Editing a nanobody against a SnoaL-like protein

The target was a SnoaL-like protein from Gammaproteobacteria, possibly a single domain of a longer chain. The site lay mostly on its beta strands and neighboring loops, where nonpolar side chains mixed with acidic ones.

Target sequence: MPLNKSTIDRFMALFNENRPDVDALMEECYSSQVLFRDPLVERRGRKALARYLKDAYANVIRCEFDYGEPVRGSRQVTIPWTMTLEHRRLARGAPIHVDGITLLQGDTDSIEYHRDYYDAGQLIYENVPLLGSVIRWIRRQAA

Starting nanobody (VHH), 113 residues: QVQLQESGGGLVQAGGSLRLSCAASGNSKSIRNGGWYRQAPGKEREFVAAIISGVTTIYADSVKGRFTISRDNAKNTVYLQMNSLKPEDTAVYYCASAIFKYWGQGTQVTVSS

Residues are numbered sequentially along each chain, with no antibody numbering scheme. At the start, the nanobody's CDR1 and CDR2 loops met target D99 and Y117, CDR3 lay against target G68, P80, W81 and I101, and the framework reached target V71 and T78.

Every structure and binding effect described here came from calculation, and none was measured. Each candidate was made from, and compared with, the best design so far, called the template. All edits were to the nanobody.

1. F100A removed a CDR3 ring that rested against target P80 and I101. The edit was predicted to be harmful. The candidate could not be placed on the target with confidence, perhaps because alanine gave up the ring's nonpolar contact and offered nothing in return.

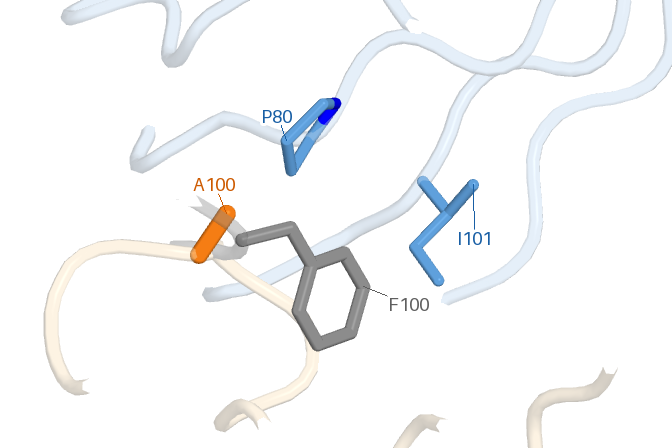
F100A beside target P80 and I101, with the old side chain in gray, the new one in orange and the target's residues in blue. The close-ups each come from a single predicted structure, whose polar contacts are dashed; some don't hold up in repeat predictions, and the text doesn't count them.

2. S53H put a histidine in CDR2, where serine had only grazed target D99. The calculation disfavored it, and the binding geometry became uncertain. A rigid ring may have been hard to fit in a spot that held a small hydroxyl.

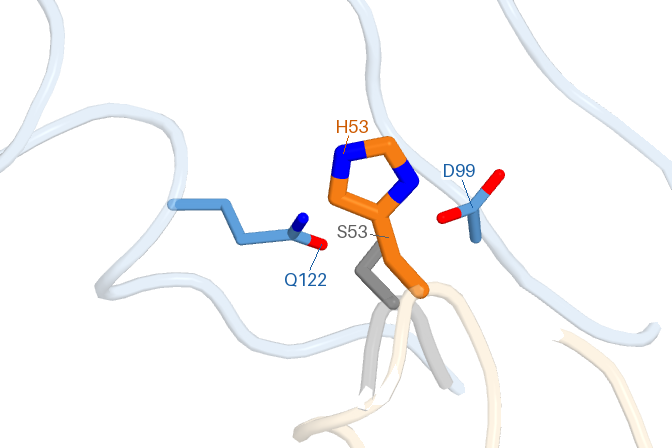
S53H, shown with target D99 and Q122.

3. R32T, I99V and K101L came together. In CDR1, R32 had formed a salt bridge with target D99; in CDR3, I99 had touched target P80 and W81, and K101 target G68. This candidate scored below the template and had no reliable pose. Losing the charge pair or shrinking I99 could each have mattered, but the edits could not be separated.

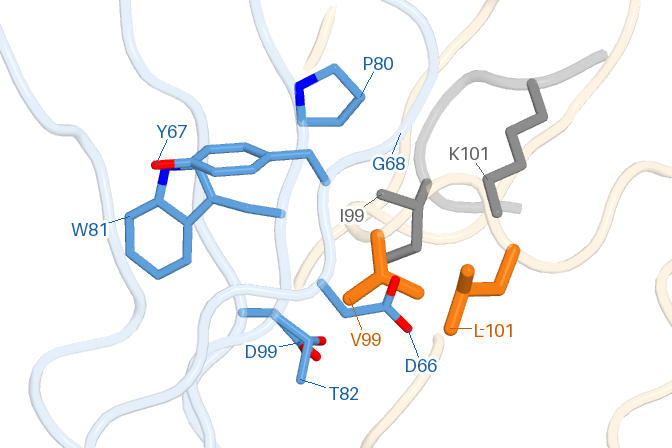
I99V and K101L near target D66, Y67, G68, P80, W81, T82 and D99.

4. T56I replaced a CDR2 threonine that had made only glancing contact with target D119. The modelled interaction got much stronger, and this became the template. The isoleucine settled against D119, while framework Y37 lost its hydrogen bond to target T78. Isoleucine keeps threonine's branched shape but adds nonpolar surface, which may have fitted against the carbon atoms of the aspartate. That one contact hardly explained so large a gain, however.

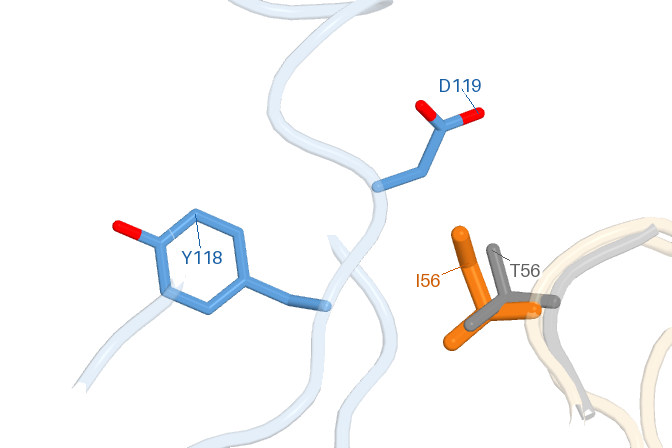
T56I with target Y118 and D119, the old binder laid onto the new pose.

5. K101Y changed a CDR3 lysine that, in the new template, formed a salt bridge with target D66 and lay against G68. It was predicted to be very harmful, leaving no trustworthy pose. Tyrosine removed the positive charge and brought a bulky ring, and either could have been a poor match for this acidic edge of the site.

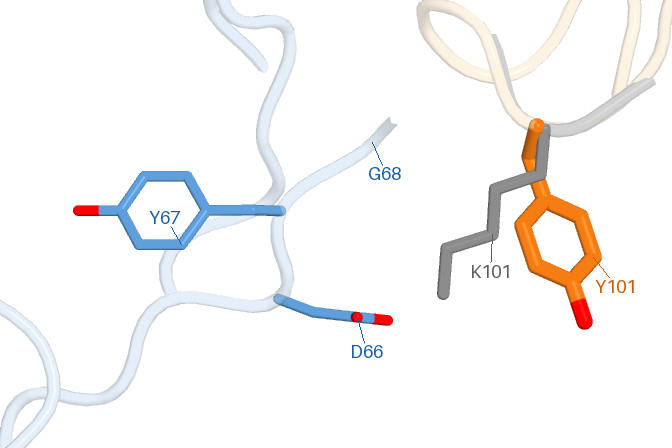
K101Y near target D66, Y67 and G68, the variant laid onto the earlier design's pose.

6. S53Q lengthened the CDR2 serine, which now brushed target D119 and Q122. The modelled interaction got weaker. Yet the glutamine made a hydrogen bond to target D99 and leaned on Q122, and nanobody Y37 regained its bond to target T78. The contacts did not explain the loss, though together with the histidine result it suggested that this position preferred a small residue.

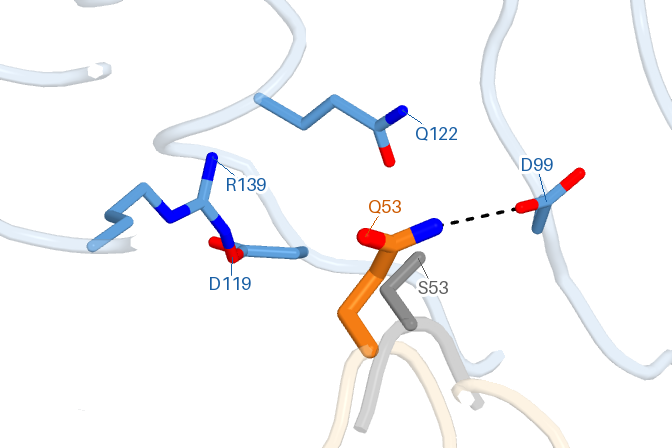
S53Q among target D99, D119, Q122 and R139.

7. A50S, I56S and I58F all fell in CDR2. A50 had just reached target I101, I56 had rested on target D119, and I58 had covered target I101 and Y117. The set was strongly disfavored by the calculation, and no dependable complex emerged. Serine at 56 undid the nonpolar gain of candidate 4, making it a reasonable suspect, but the other edits could have contributed.

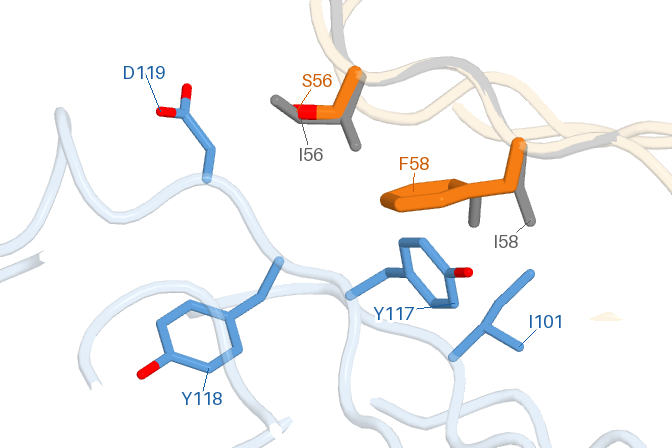
I58F and I56S with target I101, Y117, Y118 and D119, the variant laid onto the earlier design's pose.

8. N33I and F100N swapped polarity in opposite directions. N33 in CDR1 had touched and hydrogen-bonded to target D99, and F100 in CDR3 had lain against target P80 and I101. The pair was predicted to be helpful and was carried forward. I33 contacted target D99 and I101, while N100 stayed by target P80 and hydrogen-bonded to the backbone of E69. Nanobody R32 also gained packing against target D99, and nanobody I52 against target G100 and Y117. Plausibly, isoleucine took over the job of covering I101, and asparagine supplied a bond that alanine could not, though neither edit was tested alone.

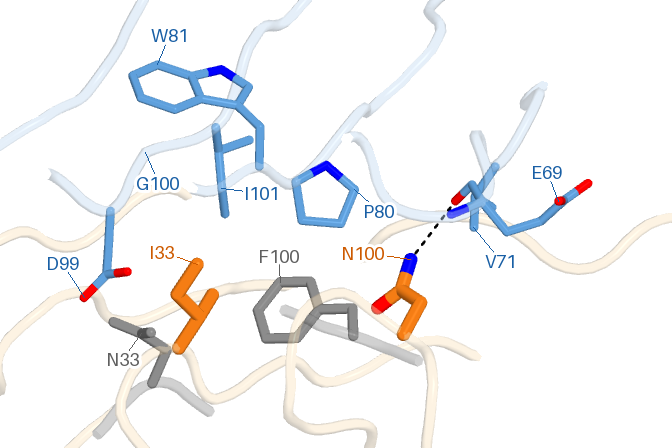
F100N and N33I, shown with target E69, V71, P80, W81, D99, G100 and I101.

9. I52E, S53F and I99T altered two loops. In CDR2, I52 had spanned target D99, G100, I101 and Y117, and S53 had hydrogen-bonded to target Q122. In CDR3, I99 had sat among target D66, G68, P80 and W81. The candidate scored far below the template, with its placement unresolved. Any of the three edits might have been responsible: they put a negative charge near target D99, a large ring in place of a small serine, and a polar group in a largely nonpolar contact.

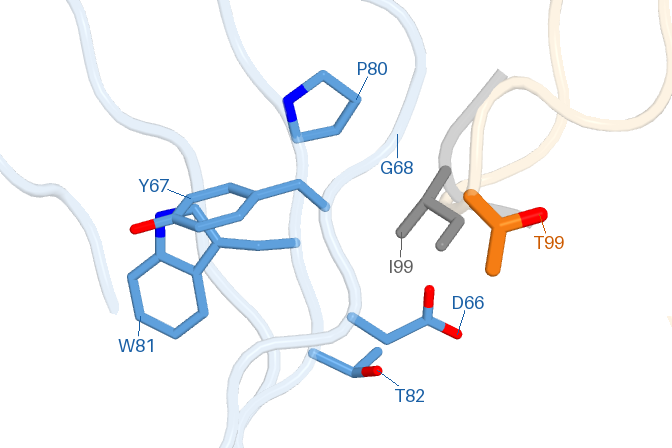
I99T near target D66, Y67, G68, P80, W81 and T82, the variant laid onto the earlier design's pose.

10. I52M and I56S changed two CDR2 isoleucines, the first lying across target D99, G100, I101 and Y117, the second against target Y117 and D119. The modelled interaction became much weaker, and the pose was uncertain. Methionine is nonpolar but unbranched and flexible, so it may have fitted less snugly. With I56S also present, it could not be judged alone.

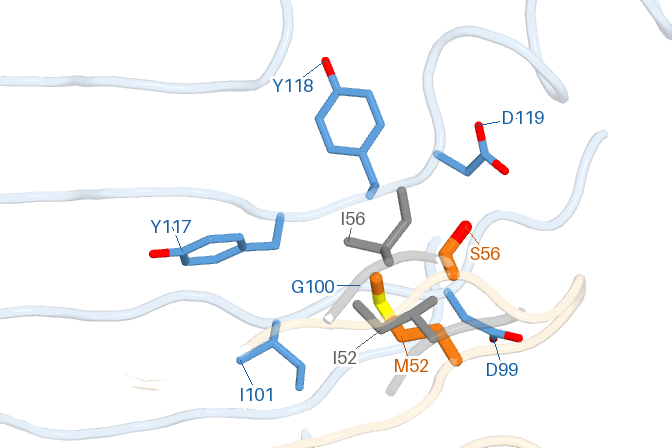
I52M and I56S beside target D99, G100, I101, Y117, Y118 and D119.

11. I52F and I58Y brought two aromatic rings into CDR2. I52 had covered target D99 through I101 as well as Y117, and I58 had touched target L103 and Y117. The calculation strongly disfavored the pair and gave no convincing arrangement of the two proteins. One or both rings may have been too large for the space around target Y117.

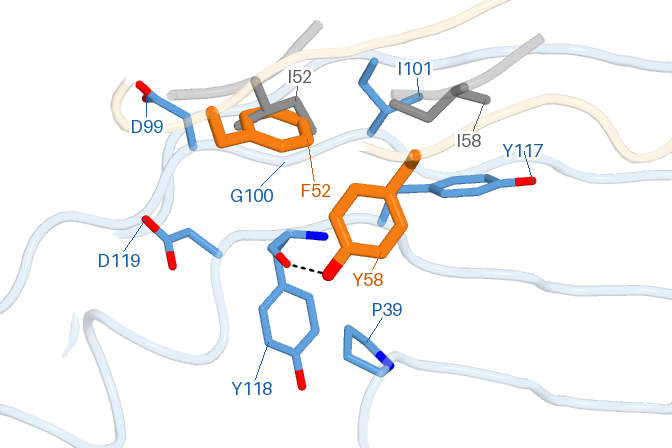
I52F and I58Y with target P39, D99, G100, I101, Y117, Y118 and D119.

12. R32Y, I33Q and I58Q replaced the arginine paired with target D99, the isoleucine against target D99 and I101, and the isoleucine against target L103 and Y117. Together they were predicted to be very harmful. With no credible pose to inspect, the cause remained open, although removing a salt bridge and making two nonpolar contacts polar offered several likely ones.

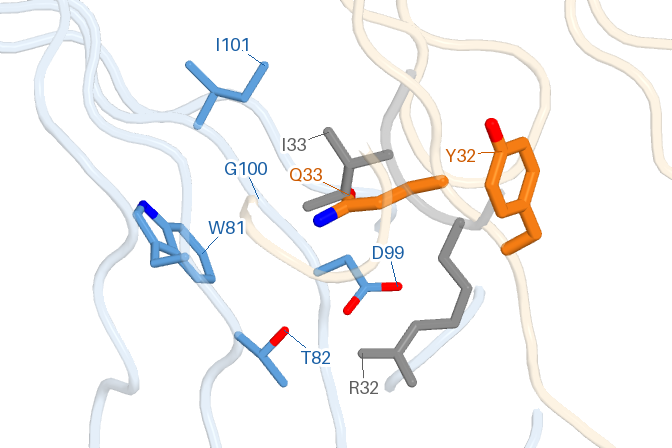
I33Q and R32Y near target W81, T82, D99, G100 and I101.

13. I56Y enlarged the CDR2 residue that sat against target Y117 and D119. It scored far below the template. The tyrosine still touched target Y117 and reached Y118, but it lost D119. Since isoleucine had outscored both threonine and tyrosine, this spot seemed to want a compact nonpolar shape, and extra size was no substitute.

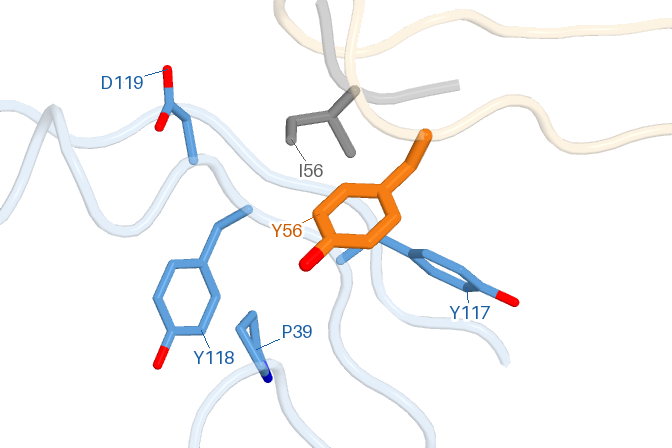
I56Y among target P39, Y117, Y118 and D119.

14. I99L moved the branch point of the CDR3 side chain that nestled among target D66, G68, P80 and W81. The calculation favored it, and it became the template. Leucine kept all four contacts and added a backbone-to-backbone hydrogen bond with target E69. Nanobody N100 gained packing against target E69, and framework W103 against target V71, while nanobody K101 lost its salt bridge with target D66. Branching farther from the main chain may have let the loop settle closer to the target. The salt bridge appeared dispensable in this arrangement.

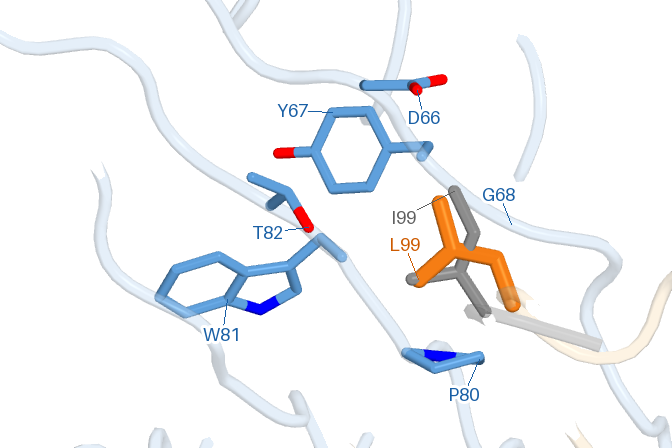
I99L with target D66, Y67, G68, P80, W81 and T82.

15. G34V, I58V and A98G touched all three CDRs. Neither G34 nor A98 had any persistent contact with the target, while I58 had rested on target I101 and Y117. The modelled interaction got stronger, and the edits were kept. V58 retained only target Y117, and V34 and G98 made no lasting contact. Elsewhere, nanobody I33 reached target P80, F47 reached target L103 and S53 hydrogen-bonded to target D99, while I56 lost target Y117. The edits may have worked indirectly by reshaping the loops, and none could be credited alone.

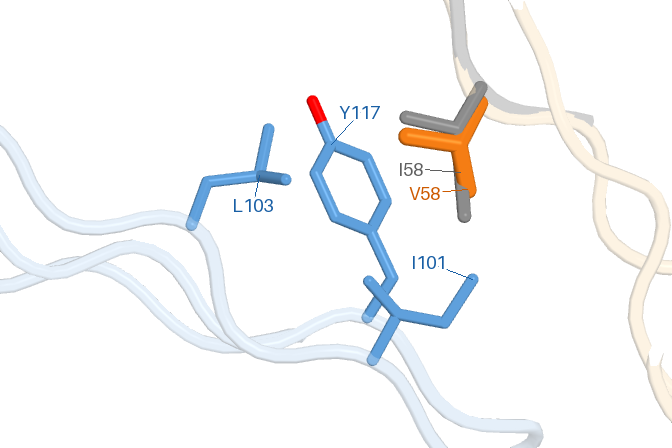
I58V beside target I101, L103 and Y117.

Candidate 15 was the best design overall. It carried N33I, G34V, T56I, I58V, A98G, I99L and F100N, scored far above the starting nanobody, and had a confidently predicted interface.

Final sequence: QVQLQESGGGLVQAGGSLRLSCAASGNSKSIRIVGWYRQAPGKEREFVAAIISGVITVYADSVKGRFTISRDNAKNTVYLQMNSLKPEDTAVYYCASGLNKYWGQGTQVTVSS

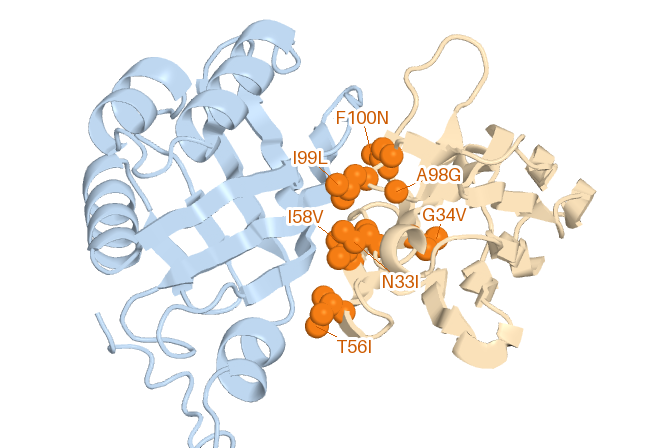
The whole final complex, with the target in pale blue, the nanobody in pale orange and the side chains that differ from the start as orange spheres.

For this target, the predictions favored medium-sized, branched nonpolar side chains across the strands and adjoining loops. On the nanobody, that meant I33 over target P80 and I101, I52 over target D99 through I101 and Y117, I56 against target D119, V58 against target Y117, and L99 by target P80 and W81. Single edits supported the choices at 56 and 99 most directly.

The favored polar contacts centered on two places. Target D99 took a salt bridge from nanobody R32 and a hydrogen bond from the small S53, while the backbone of target E69 bonded to nanobody L99 and N100. Framework Y37, E44, R45, F47 and W103 completed the interface along target V71, G73, T78 and L103.

The predictions argued against larger residues at nanobody position 53, tyrosine at 56 or 101, and alanine at 100. With less certainty, because the edits came in groups, they also disfavored losing R32, putting rings at 52 or 58, and placing polar or acidic side chains at the nonpolar contact positions.